The site on the bacterial toxin RelE poses a problem of mixed chemistry. Leucines and a valine lie among charged and polar side chains, across both helices and strands, so a binder has to cover nonpolar surface without stranding the polar groups beside it.

Target sequence: MTLTTLYSGQEYIISALIINRHCLVQEFLLGLDKQSEVQILSLLKRTGDNGPSINGEKFKHLKGKIYELKTRTGVRVLSFFGEGKSLILTHGFFKPSKKKLQFEIGKAAEWEKTYQEHIKTQKKEKR

Starting binder, a 94-residue minibinder: EKFFSKEEIKEILEEFVKELNAEIVSITIRIRAFKSGNASYYLILVFLTAKRDDEELQIHILSEIPASKSKSSMKERRKFLKKTLSENIKRYFR

The predicted pose of the binder on its target:
Amino acid sequence: MTLTTLYSGQEYIISALIINRHCLVQEFLLGLDKQSEVQILSLLKRTGDNGPSINGEKFKHLKGKIYELKTRTGVRVLSFFGEGKSLILTHGFFKPSKKKLQFEIGKAAEWEKTYQEHIKTQKKEKR
Amino acid sequence: EKFFSKEEIKEILEEFVKELNAEIVSITIRIRAFKSGNASYYLILVFLTAKRDDEELQIHILSEIPASKSKSSMKERRKFLKKTLSENIKRYFR
Repeated sequence: MTLTTLYSGQEYIISALIINRHCLVQEFLLGLDKQSEVQILSLLKRTGDNGPSINGEKFKHLKGKIYELKTRTGVRVLSFFGEGKSLILTHGFFKPSKKKLQFEIGKAAEWEKTYQEHIKTQKKEKR
Repeated sequence: EKFFSKEEIKEILEEFVKELNAEIVSITIRIRAFKSGNASYYLILVFLTAKRDDEELQIHILSEIPASKSKSSMKERRKFLKKTLSENIKRYFR
């Protein structure tokens, strides 16, 4: 598991997970229709430059450490906060049922846990 | 009227990656028009995989350019693109 920087904003660095050499967020973004692509990329840029939105229709806490970025076109991207002023994106999907959302939150939570374990290991090795 | 071409962007990125002693493995360039308030913009998205030594870097560039810049001369557009792309790509190389 590694990170890639999608956008270095004035307030936050927006990063995405790389899992088994795949960036799920990148693959999701490449498959979007033009309107959805514009909306989510604009939201990522504004989030990086201004910090996460206080508007729950754009950025919402879901469960534990997991938050979602939302567009009006139905795009959802799950995330968690990383070290410093960083937001780490796990994966994206279109507006889910409640059951599917719980499943996707579970996936994001497992990846967040793995991220925290990697950060602990890196800090221990630097000492 | 022709705007920033993918080929212009690709050529500039190839120059920067070479100057930083890296090689392009893959590159995807997307250009999208959108409106925000009373202004029109182009959103430039680049997914770039570069290799330097044995390290592979996934570089993402997300830039917003006012549509008014599309009416500039080719020389002015290239200068603006080089500045914008350079500022974004330098964050990956130290």

The structures and binding changes described here are computed from modelled interfaces, and none is measured. Each variant is built on and compared with the incumbent, the best design so far. Edited residues are always the binder's.

## Variant 1: His60 to Ala

His60, on the binder's third strand, hydrogen-bonds to target Thr4 and Gln26 and rests against Thr4 and Leu6. Changing it to Ala is predicted to be beneficial, and the edit is kept. Ala60 still touches Leu6 and hydrogen-bonds to Thr4 through its backbone. Binder Phe47 shifts from target Leu29 to Leu6, and binder Thr28 reaches target Leu30, so the smaller residue may let its neighbours settle closer.

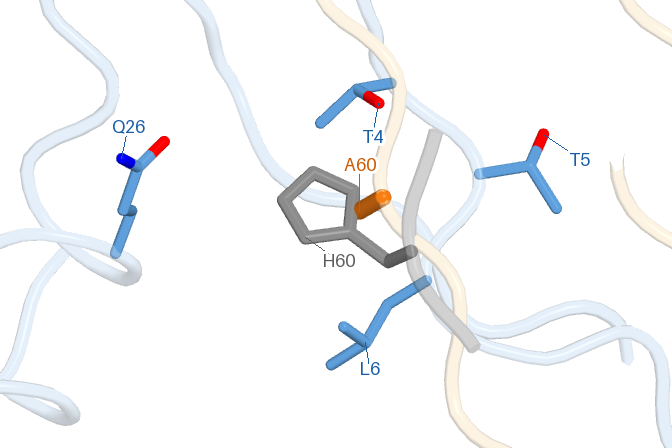
His60 to Ala near target Thr4, Leu6 and Gln26, with the old side chain gray, the new one orange and target residues blue. In every panel, a dashed line is a polar contact in that particular model; the discussion ignores those that don't recur across predictions.

## Variant 2: Leu43 to Phe

Leu43, on the second strand, lies against target Leu41. With Phe here the modelled interaction gets stronger, and this becomes the incumbent. The ring reaches Ser42 as well as Leu41, probably covering more of the target helix.

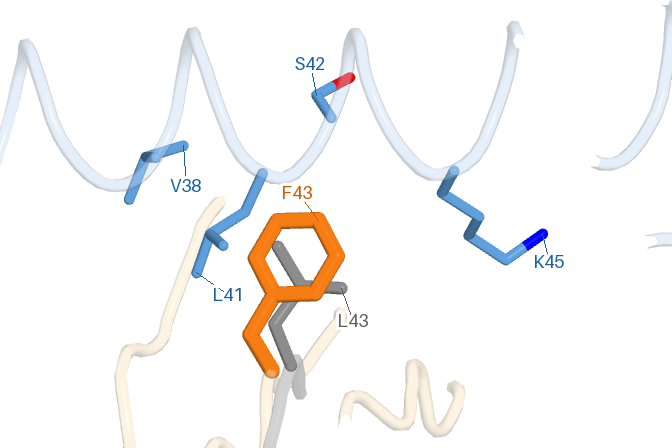
Leu43 to Phe beside target Val38, Leu41 and Ser42.

## Variant 3: Ala33 to Val

Ala33, on the first strand, only grazes target Lys34 and Val38. Val is predicted to weaken binding and is dropped. It merely brushes Val38, and these faint contacts do not explain the loss.

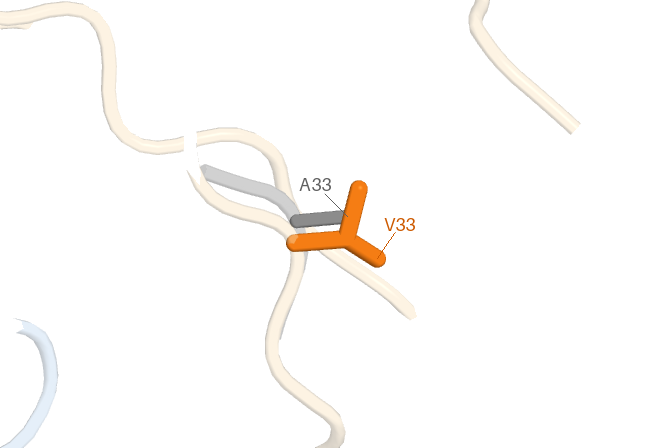
Ala33 to Val, with no target residue close enough to draw.

## Variant 4: Asn88 to Glu

Asn88, in the third helix, has no lasting contact with the target. The edit to Glu is predicted to be neutral, so Asn stays. Glu finds no partner either, which probably explains the indifference.

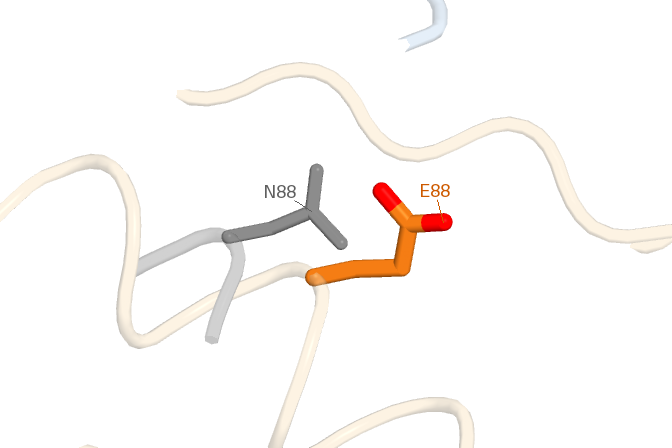
Asn88 to Glu, with no target residue near enough to show.

## Variant 5: Gln58 to Leu

Gln58, on the third strand, touches target Ile18 and Arg21 and hydrogen-bonds to the Arg21 backbone, while its own backbone bonds to Thr4. Leu is predicted to be advantageous and is carried forward. It gives up Arg21 but keeps Thr4 and Ile18, suggesting that a nonpolar neighbour for Ile18 is worth more than the lost hydrogen bond.

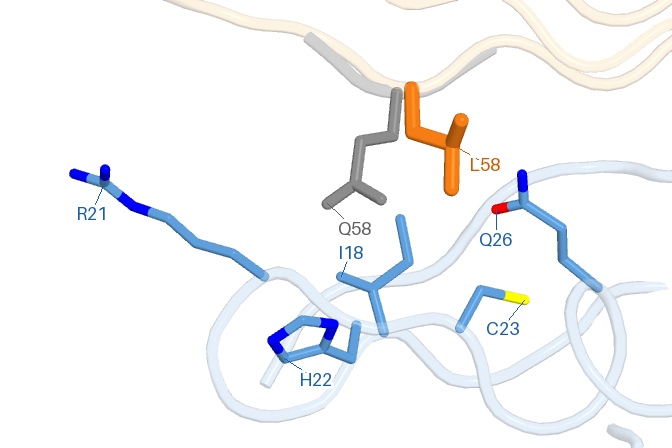
Gln58 to Leu near target Ile18, Arg21 and Cys23.

## Variant 6: Phe43 to Arg

Phe43 covers target Leu41 and Ser42. Arg is predicted to be severely damaging, and Phe remains. Arg still touches Leu41 and hydrogen-bonds to Ser42 and the Val38 backbone, but these bonds apparently cannot repay losing the ring and placing a charge against nonpolar surface.

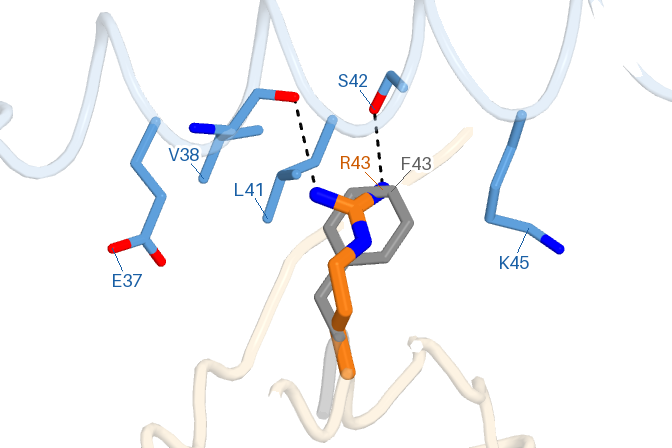
Phe43 to Arg beside target Val38, Leu41 and Ser42.

## Variant 7: Ala39 to Lys, Leu58 to Phe, Glu64 to Gln

Ala39, on the second strand, has no steady target contact. On the third strand, Leu58 touches target Ile18 and bonds through its backbone to Thr4, and Glu64 forms a salt bridge with target Lys45. Together the edits are predicted to strengthen binding, and all three enter the incumbent.

Phe58 keeps the backbone bond and nestles among Thr4, Ile18, Cys23 and Gln26. Gln64 touches Lys45 without the salt bridge, and Lys39 engages nothing. The ring's wider packing is a plausible cause, but no edit here is tested alone.

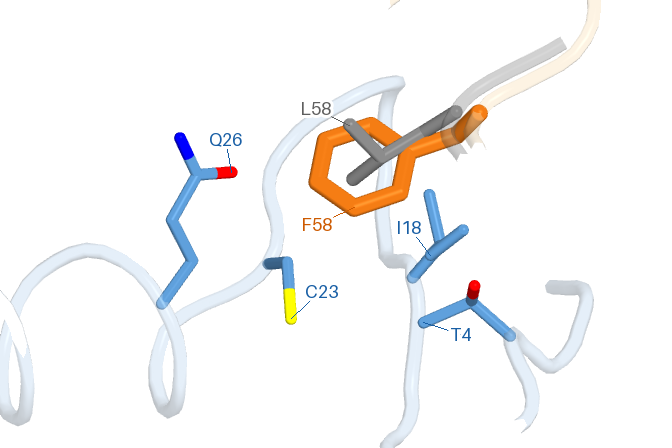
Leu58 to Phe among target Thr4, Ile18, Cys23 and Gln26.

## Variant 8: Arg32 to Lys

Arg32, on the first strand, lies against target Glu37 in a salt bridge. With Lys the modelled interaction gets much weaker, and the edit is discarded. The binder can no longer be placed reliably. Since the charge is unchanged, the reach and forked hydrogen bonding of arginine may be what matters.

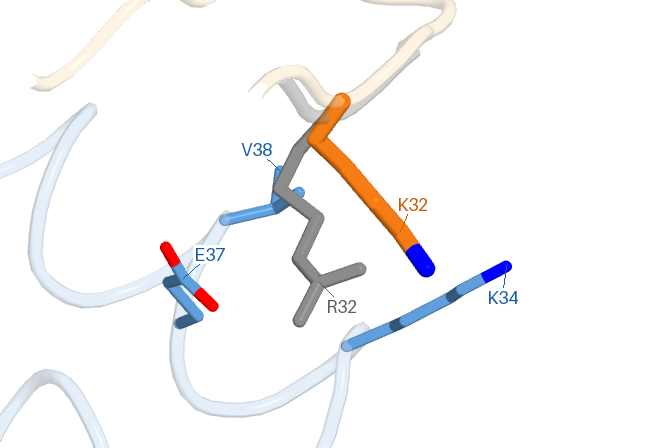
Arg32 to Lys near target Lys34, Glu37 and Val38, with the variant laid onto the incumbent's pose.

## Variant 9: Phe47 to Tyr

Phe47, on the second strand, sits against target Leu6, Gln26 and Leu30. Tyr is predicted to be strongly deleterious and is not adopted. It retains only Gln26, and binder Phe43 slips off target Val38. The added hydroxyl probably fits poorly among the leucines and displaces the ring.

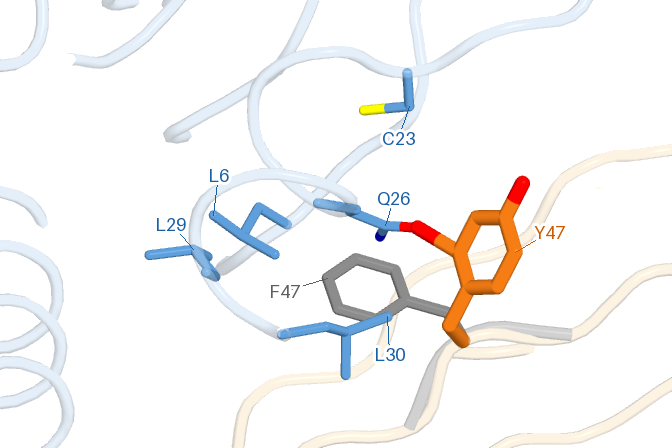
Phe47 to Tyr among target Leu6, Gln26 and Leu30.

## Variant 10: Leu45 to Lys, Ala60 to Met, Ile61 to Ser

Binder Leu45, on the second strand, contacts target Leu41. Ala60 touches target Leu6, which neighbouring Ile61 only skims. The combination is predicted to weaken binding greatly, and the incumbent stands. No dependable pose emerges. A charge beside Leu41, extra bulk at 60 or a less stable strand could each contribute.

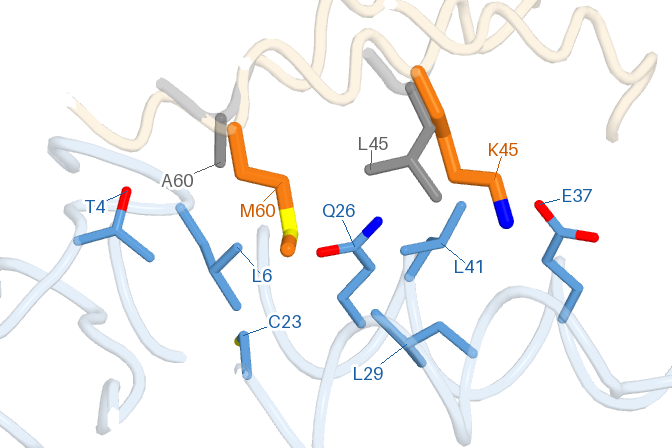
Ala60 to Met and Leu45 to Lys near target Leu6 and Leu41, with the variant overlaid on the incumbent's pose.

## Variant 11: Ala60 to Met

Ala60, resting on target Leu6, now changes alone. Met is predicted to be highly damaging, so Ala stays. Met reaches Thr4, Leu6 and Cys23, but binder Phe47 loses target Leu6, and binder Phe58 trades target Thr4 and Gln26 for Arg21. Met seems to crowd both rings, consistent with Ala also outdoing the bulkier His.

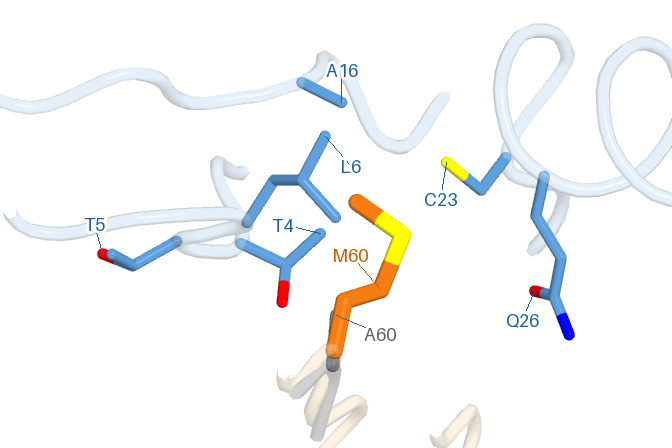
Ala60 to Met near target Thr4, Leu6 and Cys23.

## Variant 12: Arg30 to Trp, Phe58 to Asp, Arg91 to Gln

Arg30, on the first strand, forms a salt bridge with target Glu37 and both touches Leu30 and bonds to its backbone. Phe58 sits among target Thr4, Ile18, Cys23 and Gln26, and Arg91, in the third helix, lies on target Thr5 and bonds to its backbone. The modelled interaction gets far weaker, and none of the edits is kept.

The binder docks differently. Trp30 meets target Thr4, Leu6 and Gln26, Asp58 pairs with target Lys45 but lies near the like charge of target Asp49, and Gln91 grazes target Lys34. Losing several anchors at once probably undoes the original arrangement.

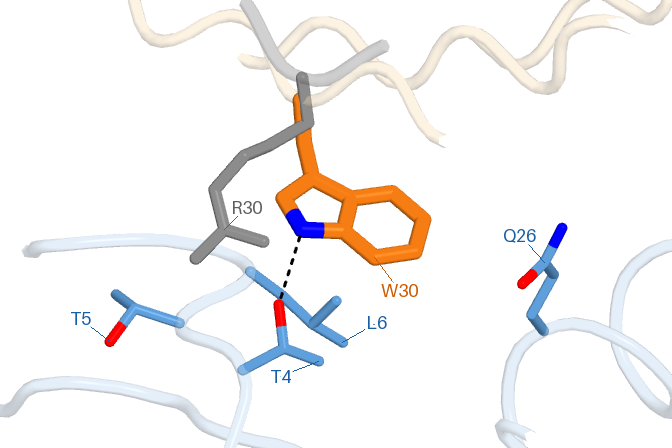
Arg30 to Trp near target Thr4, Leu6 and Gln26, with the old binder laid onto the new pose.

## Variant 13: Leu45 to Ile

Binder Leu45 leans on target Leu41. Its isomer Ile is predicted to be very deleterious and is set aside. The Leu41 contact survives, but binder Phe47 loses target Leu6 and binder Leu62 loses target Tyr7. Branching next to the backbone may alter how the sheet seats.

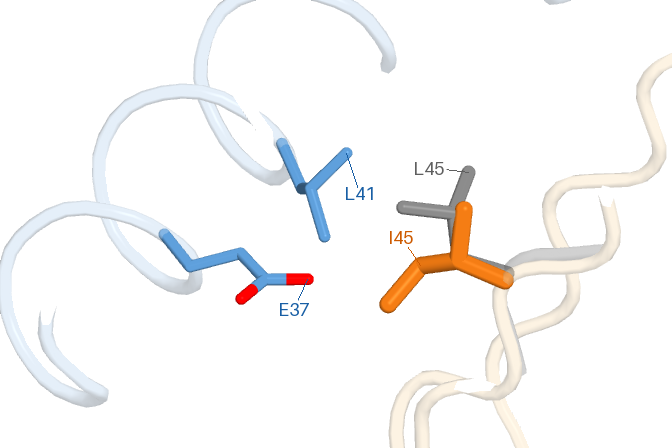
Leu45 to Ile beside target Glu37 and Leu41.

## Variant 14: Phe43 to Thr

In the incumbent, Phe43 spans target Val38, Leu41 and Ser42. Thr is predicted to weaken binding sharply, and Phe is retained. Thr scarcely reaches Glu37, Val38 and Leu41, while binder Phe47 and Leu62 lose target Leu6 and Tyr7, respectively. A new hydrogen bond from binder Gln64 to target Ser42 apparently cannot replace the ring's broad cover.

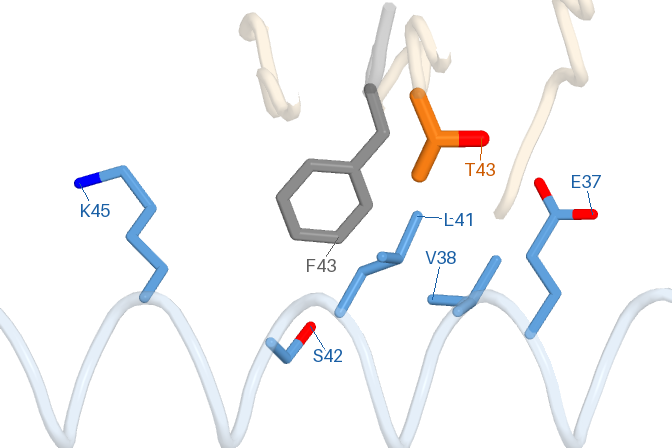
Phe43 to Thr beside target Val38, Leu41 and Ser42.

## Variant 15: Phe43 to Thr, Leu45 to Asn, Arg91 to Ala

Binder Phe43 and Leu45 share target Leu41, and Arg91 holds target Thr5. The set is predicted to be severely damaging and is dropped. The model finds no convincing placement. Thr43 is already costly alone, and Asn45 probably strips more nonpolar cover from Leu41, but the effects of Asn45 and Ala91 cannot be separated.

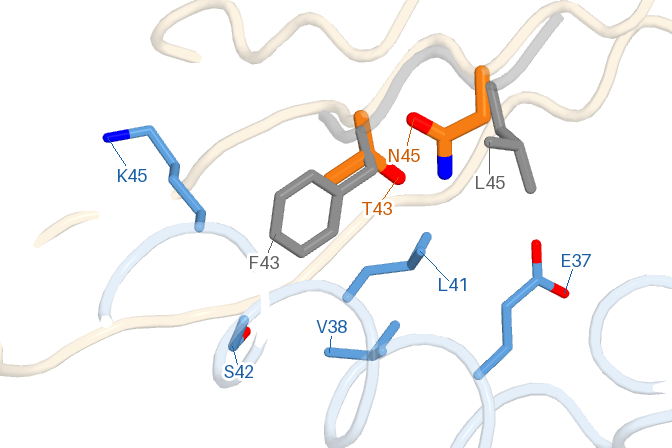
Phe43 to Thr and Leu45 to Asn near target Val38 and Leu41, with the variant placed on the incumbent's pose.

## Variant 16: Tyr92 to Ala

Tyr92, in the third helix, hydrogen-bonds to target Thr4 and the Thr5 backbone. Ala is predicted to be tolerated, with no clear gain, so the incumbent keeps Tyr. Ala makes no steady contact, which suggests that those bonds add little, perhaps because water can replace them.

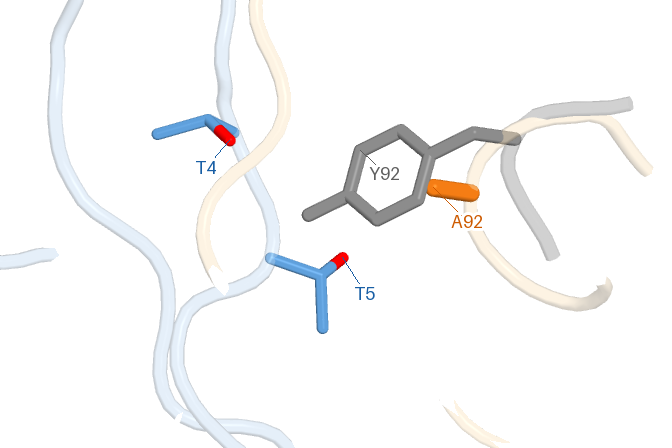
Tyr92 to Ala near target Thr4 and Thr5.

## Variant 17: Leu45 to Thr

Binder Leu45 again starts against target Leu41. With Thr the modelled interaction gets weaker, and Leu stays. Thr only skims Glu37 and Leu41, and binder Phe47 and Leu62 lose target Leu6 and Tyr7, as they do with Ile45. Both replacements branch near the backbone, pointing to shape, though the contacts do not explain why Thr costs less.

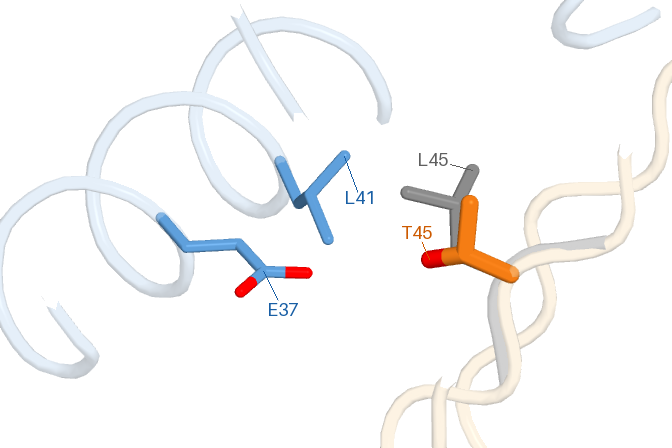
Leu45 to Thr beside target Glu37 and Leu41.

## What the target wants

The best design is variant 7, which is predicted to bind much more strongly than the start, with a confidently modelled interface. It carries Ala39 to Lys, Leu43 to Phe, Gln58 to Phe, His60 to Ala and Glu64 to Gln.

Final sequence: EKFFSKEEIKEILEEFVKELNAEIVSITIRIRAFKSGNKSYYFILVFLTAKRDDEELFIAILSQIPASKSKSSMKERRKFLKKTLSENIKRYFR

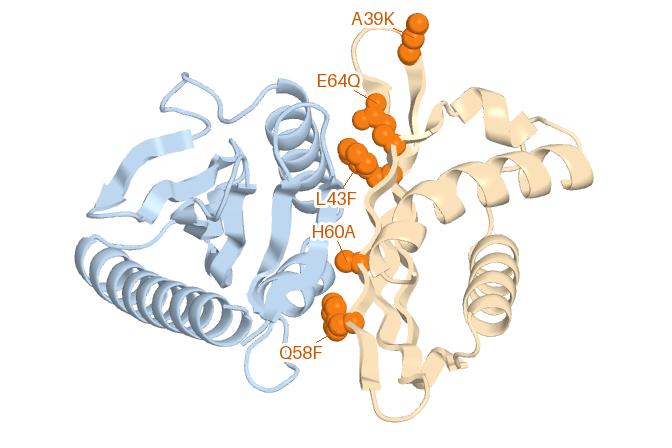
The final complex, with the target pale blue, the binder pale orange and the side chains that differ from the start as orange spheres.

The predictions favor a closely fitted nonpolar face on the binder's sheet. Phe43 covers target Val38, Leu41 and Ser42, binder Leu45 supports it against Leu41, and Phe47 meets target Leu6 and Leu30. Position 58 suits a nonpolar side chain beside target Ile18, with Phe in the best design, while position 60 does best small. Opposite target Glu37, the predictions favor Arg over Lys at binder position 32. Binder Arg30 also pairs with Glu37 but is never tested alone. The side chains at binder positions 88 and 92 appear to matter little.

The modelled results argue against charged or small polar residues at binder position 43, Val at 33, Ile or Thr at 45, a hydroxyl on the ring at 47 and bulk at 60. They favor preserving the packing of the whole sheet over adding hydrogen bonds or contacts at its expense.